Reshaping a nanobody's interface with the response regulator Rcp1

The starting design was a 117-residue nanobody modelled against Rcp1, a response regulator from Cytophagales, whose sequence here may represent only one domain. Every structure and effect below comes from computational prediction of the interface, with nothing measured in the lab.

Target sequence: MADDDADDRFLVKAALEDNRIKNPFVFFEDGENLLNYLFSIKDEPLPALLLLDLNMPKRDGRETLKLLRKDNRWKCIPIIIFSTSNAPEDIYSSYQLGADCYIIKPSNYEGLKQVLMSICKFWLGKDCEMD

Starting nanobody: QVQLQESGGGLVQPGGSLRLSCAASGFTFSFSGHRWYRQAPGEEREFVAFISASGGSINYADSVKGRFTISRDNGKNTLYLQMNSLKPEDTAVYFCVALDIYGGLSWGQGTQVTVSS

Computed backbone of the complex, before any changes:
Amino acid sequence: MADDDADDRFLVKAALEDNRIKNPFVFFEDGENLLNYLFSIKDEPLPALLLLDLNMPKRDGRETLKLLRKDNRWKCIPIIIFSTSNAPEDIYSSYQLGADCYIIKPSNYEGLKQVLMSICKFWLGKDCEMD
Amino acid sequence: QVQLQESGGGLVQPGGSLRLSCAASGFTFSFSGHRWYRQAPGEEREFVAFISASGGSINYADSVKGRFTISRDNGKNTLYLQMNSLKPEDTAVYFCVALDIYGGLSWGQGTQVTVSS
Repeated sequence: MADDDADDRFLVKAALEDNRIKNPFVFFEDGENLLNYLFSIKDEPLPALLLLDLNMPKRDGRETLKLLRKDNRWKCIPIIIFSTSNAPEDIYSSYQLGADCYIIKPSNYEGLKQVLMSICKFWLGKDCEMD
Repeated sequence: QVQLQESGGGLVQPGGSLRLSCAASGFTFSFSGHRWYRQAPGEEREFVAFISASGGSINYADSVKGRFTISRDNGKNTLYLQMNSLKPEDTAVYFCVALDIYGGLSWGQGTQVTVSS
């Protein structure tokens, strides 16, 4: 997950723990730190899924998505845009840049737990590791 | 919440073709990613195909690659699965599934496909 808001990263981590989701999660402050991580894991398994915020400093989600889709190493990684924006322009442009899914961040913690469970089951299926 | 209703299932001979449809009712269909799953009796649900909301990202299970084609018509709020060169192993209940932009996960009721001589 790449997101510049420390509270959002904390709440996502708490929600994953409350859902008892055991899959490894790695958090980044921006798109540049995410890309640096991907460069660093040459022979390791790629992430099964990326959650990407749109509005981040240094390298925002749109720029990060565009770069990920151009590179043969990473173009097949499932990418979910996870944003507070419900603007149709943001949704449409994210899909044009190659997003697999767009999800609006919930306004409450119970909604966040539900969304993360839905993402895990839909995208990881039987690989969604739960207690 | 998106509501999904599958249709187009039936009995077909090996080597035949069927086209499944999944009609959606819900204002977020054009922004929702969709999957087809199938489940044979006594077995777990198996991934079949995925299509993104824009249609720009499409993936298939290896067992159906080259035989099945997923598509969508956002003007009709409908998801399609064209199944060609059907085999007895394709016999299952086929479900469509949507994940909407609010994180709502919706399943259809399923449509039976039977491939038998």

Residues are numbered sequentially along each chain, without an antibody numbering scheme. Both chains have a D100 and a Y102, so ownership matters.

All three binding loops met the target. In CDR1, F31 lay against the target's I91 and hydrogen-bonded to its Y95 through the backbone, while R35 rested on the target's F122 and W123 and bonded to the F122 backbone. In CDR2, F50 touched the same aromatic pair, A53 and S54 leaned on the target's Y95, and S52 and S57 met its D100. CDR3 ran from a target strand, where L99, I101 and Y102 made contact, to a target helix, where V97, G103 and L105 sat around S118 and F122. This design was the first running best, and each variant was built on and compared with the running best of the time.

1. L99V made the modelled interaction much weaker. The CDR3 leucine had nestled among the target's C101, I103 and F122, where a strand meets a helix, and with valine no reliable placement of the nanobody emerged. Valine is also hydrophobic, but it is shorter and branches next to the backbone, so it probably could not fill the same space. Leucine stayed.

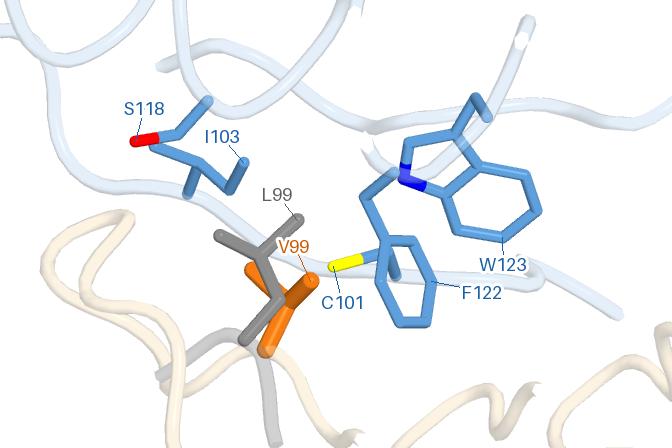
L99V beside the target's C101, I103 and F122, with the old side chain in gray, the new one in orange and target residues in blue. Throughout, dashed lines are the polar contacts of just the one model drawn; the description keeps to bonds found in a majority of the models.

2. F31Y+I101A was predicted to be tolerated, with no real gain or loss. In CDR1, Y31 still touched the target's I91 but lacked the backbone hydrogen bond to Y95. In CDR3, A101 gave up isoleucine's packing against the target's I104 while keeping the backbone-to-backbone hydrogen bond with it, a link that needs no particular side chain. Neither substitution was adopted from this variant.

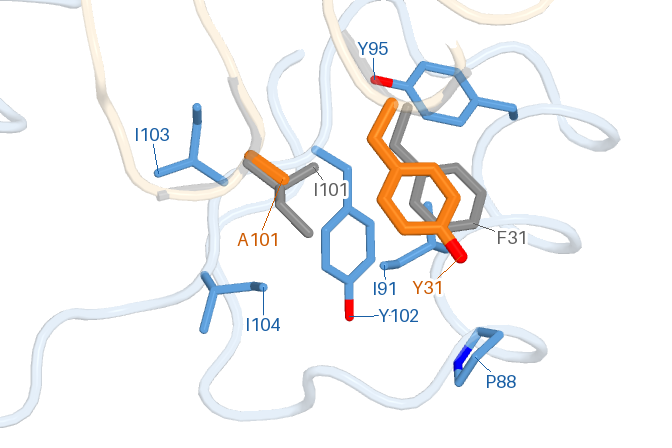
F31Y+I101A, with the target's I91, Y95 and I104 among the residues drawn.

3. With L99P+G103N, the modelled interaction weakened sharply. L99 had supplied hydrophobic contact with the target's C101, I103 and F122, and the G103 backbone had bonded to its S118. The variant had no dependable pose. Proline restricts the backbone and asparagine adds bulk where glycine has none, so either could have disturbed CDR3, and the pair was dropped without their effects being separated.

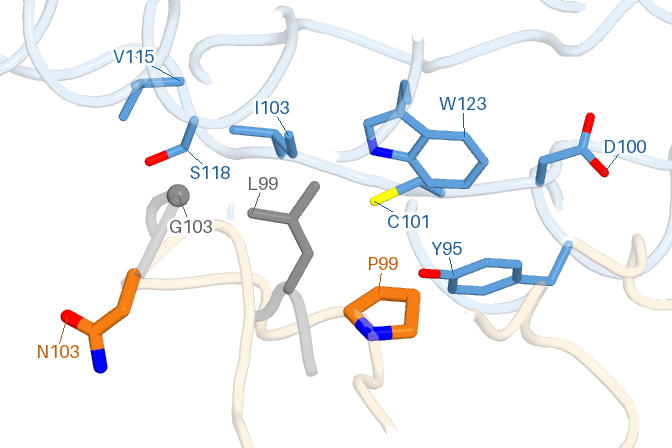
L99P+G103N, shown with target residues including C101, I103 and S118.

4. F31Y alone left the modelled interaction essentially unchanged. Like phenylalanine, tyrosine lay against the target's I91 and made the backbone hydrogen bond to Y95. The shared aromatic ring appeared to do the packing, with the extra hydroxyl adding nothing evident. The running best kept F31.

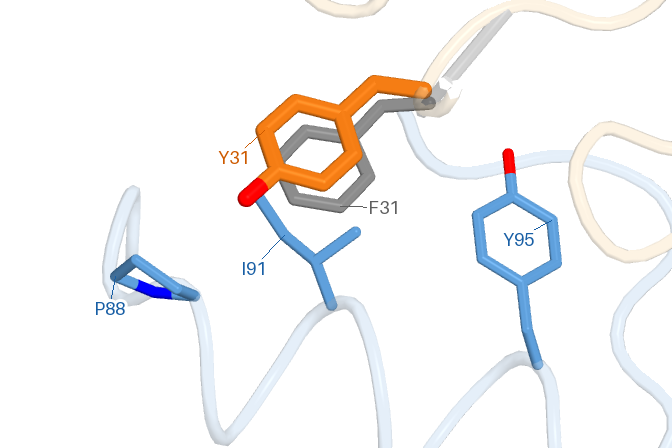
F31Y near the target's P88, I91 and Y95.

5. L105F was predicted to be severely damaging. This CDR3 leucine had rested on S118 and F122 of the target helix, and the phenylalanine variant could not be positioned with any certainty. A broad, rigid ring may not fit where a smaller, more flexible hydrophobic side chain did. L105 was retained.

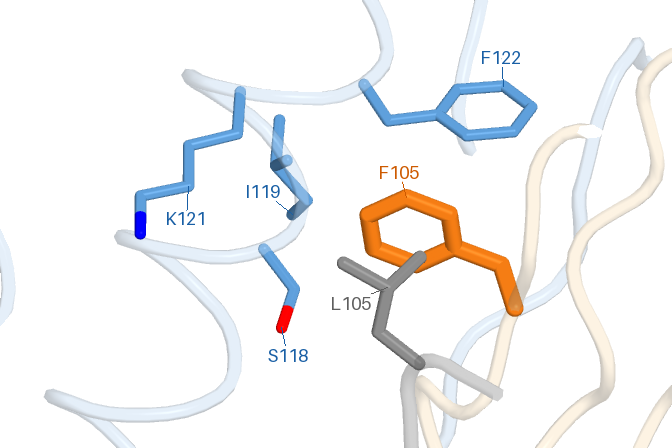
L105F alongside the target's S118, I119, K121 and F122.

6. S54K weakened the modelled interaction. The small CDR2 serine had touched the target's Y95, whereas lysine left the binding pose uncertain. Its length or positive charge may have suited this spot poorly, although the contacts could not settle the cause. The substitution was discarded.

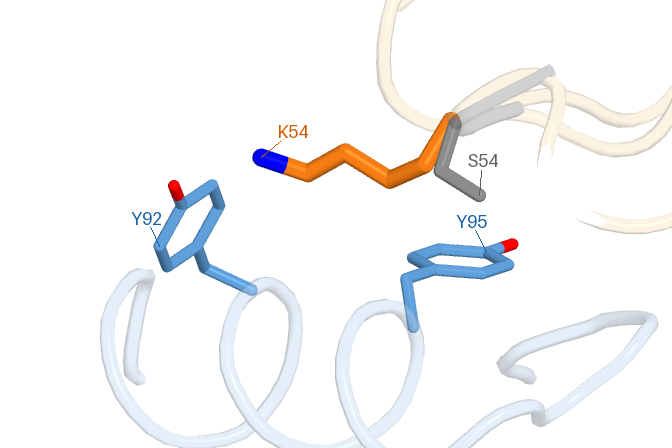
S54K laid onto the earlier design's pose, near the target's Y92 and Y95.

7. D100E, in the nanobody's CDR3, made no appreciable difference to the modelled interaction. Aspartate had only grazed the target's Y102 and I103, and glutamate just brushed I103. Lengthening a side chain so loosely involved, while keeping its charge, presumably changed little that the target could feel. The running best stood.

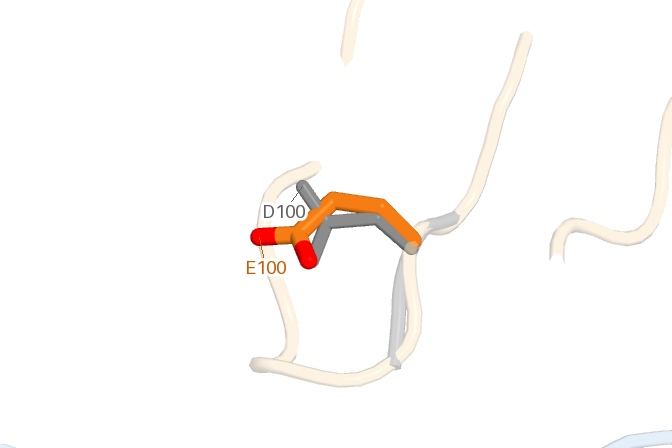
The nanobody's D100E substitution, with no target residue close enough to be drawn.

8. After I101W, the modelled interaction was far weaker. Isoleucine had both packed against the target's I104 and bonded to it backbone to backbone, but tryptophan yielded no trustworthy arrangement of the complex. Since alanine had been accommodated in variant 2, excess bulk was the likely problem, perhaps keeping the backbones from meeting. Tryptophan was not carried forward.

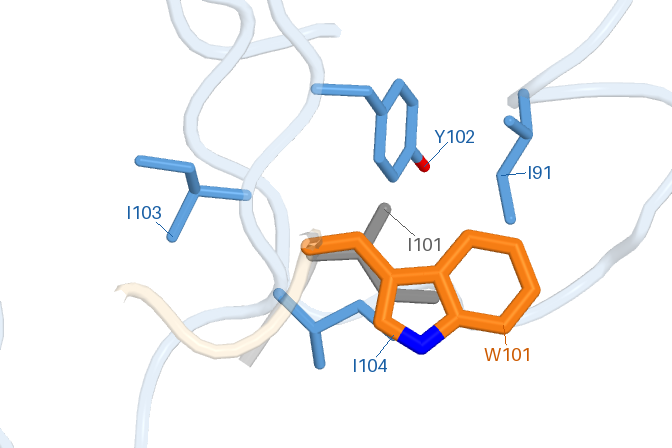
I101W with the target's I91, Y102, I103 and I104.

9. S54D was predicted to be tolerated, leaving the design about level. Aspartate touched the target's Y95 as serine had, and gained no new interaction. Set beside the lysine result, this suggested that a short side chain fitted here and that negative charge brought no benefit of its own. Serine remained in the running best.

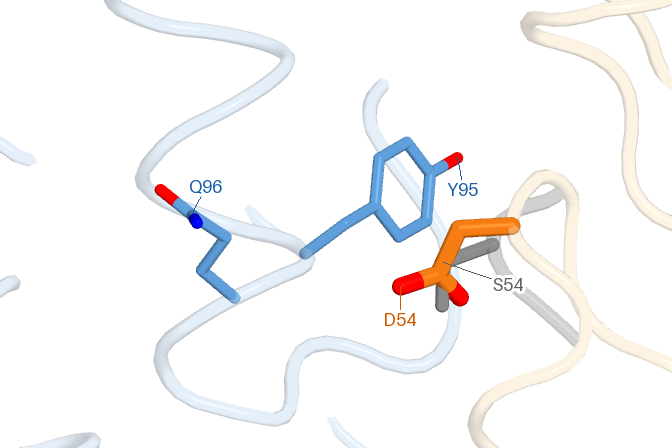
S54D next to the target's Y95 and Q96.

10. G33S+I101A strengthened the modelled interaction. In CDR1, G33 had scarcely reached the target's F122, whereas S33 formed a hydrogen bond to the backbone of the target's D100. A101 again shed the side-chain contact with the target's I104 and preserved the backbone bond. Nearby, the nanobody's F31 gained contact with the target's P88 and lost its backbone bond to Y95. The serine hydroxyl offered a plausible explanation, but neither substitution was tested alone, so the credit belonged to the pair. Both entered the new running best.

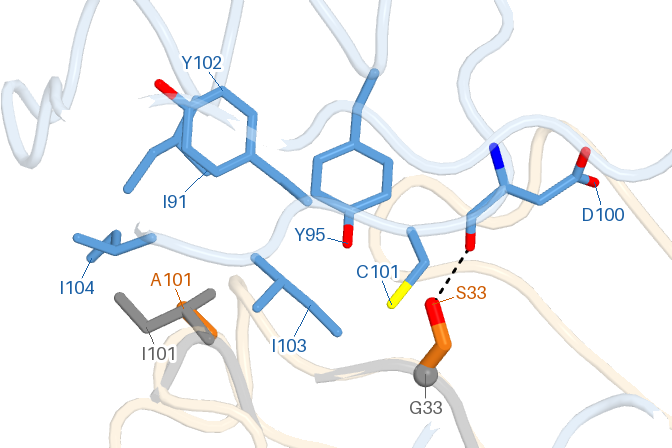
G33S+I101A, drawn with target residues including Y95, D100 and I104.

11. R35G+L99G was predicted to be highly damaging. R35 had lain on the target's F122 and bonded to its backbone, while L99 had touched F122 from CDR3 along with C101 and I103. With both side chains removed, the nanobody had no well-defined pose. Stripping the cover from this hydrophobic patch and loosening the backbone could both have contributed, though the cost of each substitution was unknown. Both original residues stayed.

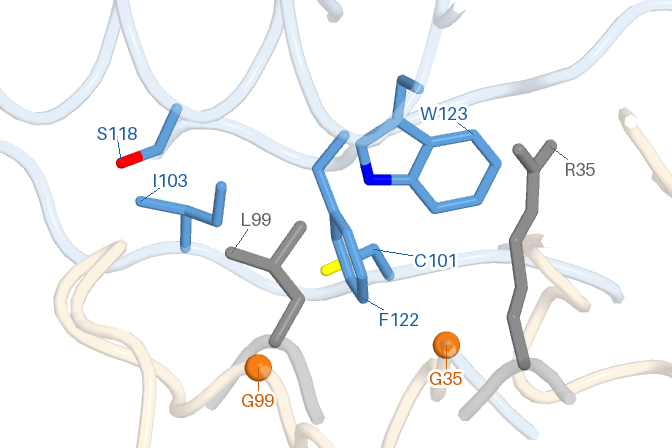
R35G+L99G near the target's C101, I103, F122 and W123.

12. S33H greatly weakened the modelled interaction. Serine had bonded to the backbone of the target's D100, and histidine gave no credible placement. Histidine can form hydrogen bonds too, but its ring was probably too large for a position that had accommodated glycine and serine. S33 was kept.

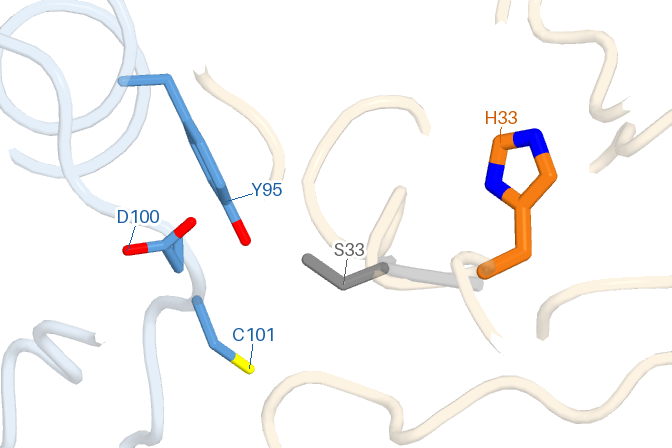
S33H beside the target's Y95, D100 and C101.

13. S54N was predicted to be advantageous. Asparagine maintained serine's contact with the target's Y95 and added a hydrogen bond to that residue's backbone, while the nanobody's S33 also gained a bond to Y95. Asparagine resembles aspartate in size, but its amide can donate a hydrogen bond to a backbone carbonyl. That could explain why it helped where aspartate had not, with serine too short and lysine too long for the same geometry. N54 joined the running best.

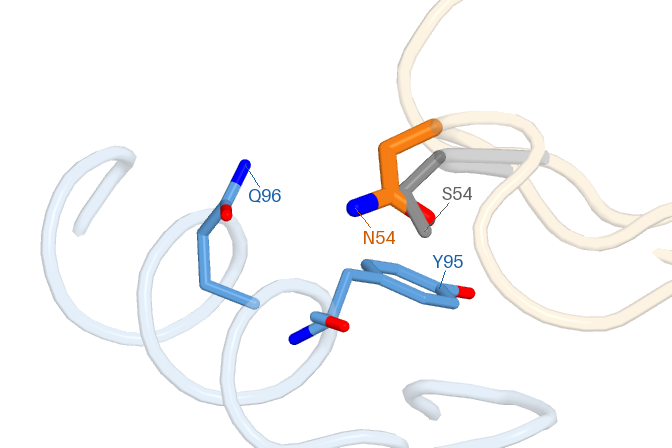
S54N with the target's Y95 and Q96.

14. With A53I, the modelled interaction became much weaker. Isoleucine still touched the target's Y95, as alanine had, but its neighbours shifted. The nanobody's S33 lost its hydrogen bond to Y95 and picked up contact with the target's F122, S52 came away from Y95, and F31 left the target's P88. The larger, branched side chain seemed to have wedged CDR1 and CDR2 out of position, so alanine was retained.

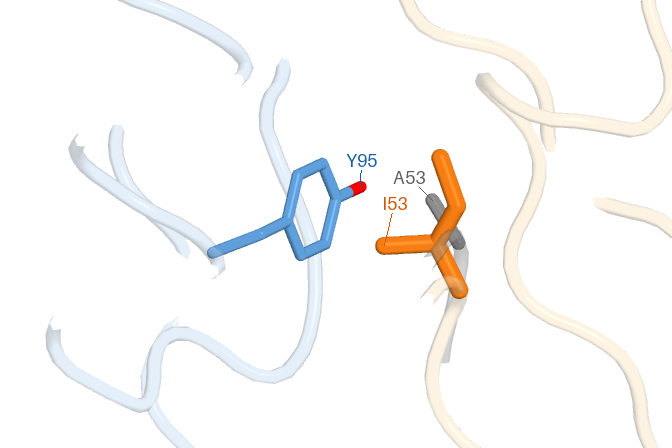
A53I against the target's Y95.

15. S57R made the modelled interaction stronger. The CDR2 serine had hydrogen-bonded to the target's D100. Arginine formed a salt bridge with that aspartate, bonded to the backbone of the target's K75, and lay against its R69, G98 and D100. Its reach and positive charge apparently suited these loops well enough to outweigh any repulsion from the nearby, similarly charged R69. R57 was carried forward.

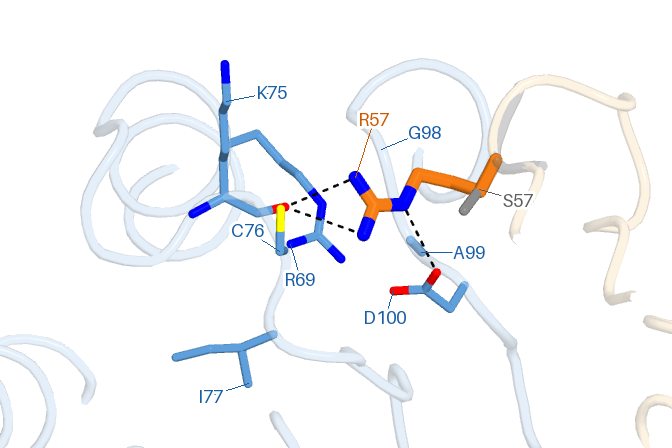
S57R among target residues including R69, K75, G98 and D100.

The best design overall carried G33S+S54N+S57R+I101A. Its modelled interaction was far stronger than that of the start, and its interface was predicted with confidence.

Final nanobody: QVQLQESGGGLVQPGGSLRLSCAASGFTFSFSSHRWYRQAPGEEREFVAFISANGGRINYADSVKGRFTISRDNGKNTLYLQMNSLKPEDTAVYFCVALDAYGGLSWGQGTQVTVSS

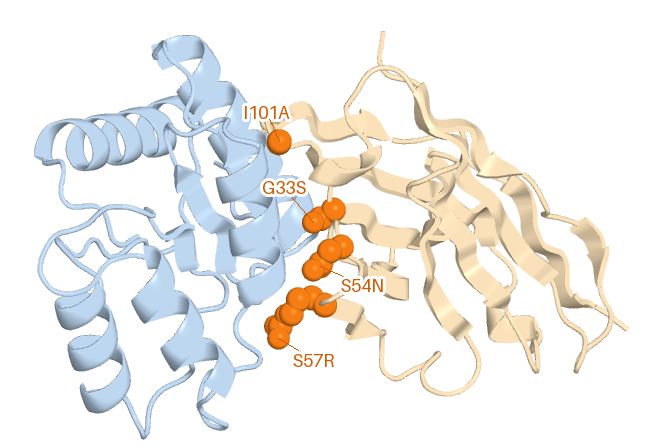
The whole final complex, with the target in pale blue, the nanobody in pale orange and side chains that differ from the start as orange spheres.

For this target, the predictions favor a closely fitted hydrophobic contact around its C101, I103 and F122. Leucine suited nanobody positions 99 and 105, with V97, F50 and R35 completing the cover of F122, although those three were never varied alone. Either phenylalanine or tyrosine served at position 31 against the target's I91. Position 101 kept its backbone bond to the target's I104 with alanine or isoleucine.

Around the target's Y95 and D100, the predictions favor well-placed hydrogen-bond donors: a small serine at nanobody position 33, adopted together with A101, asparagine at 54, and a long, positively charged arginine at 57. They argue against shortening L99, putting lysine at 54, or adding bulk at 33, 53, 101 or 105, where larger side chains were all predicted to be very damaging.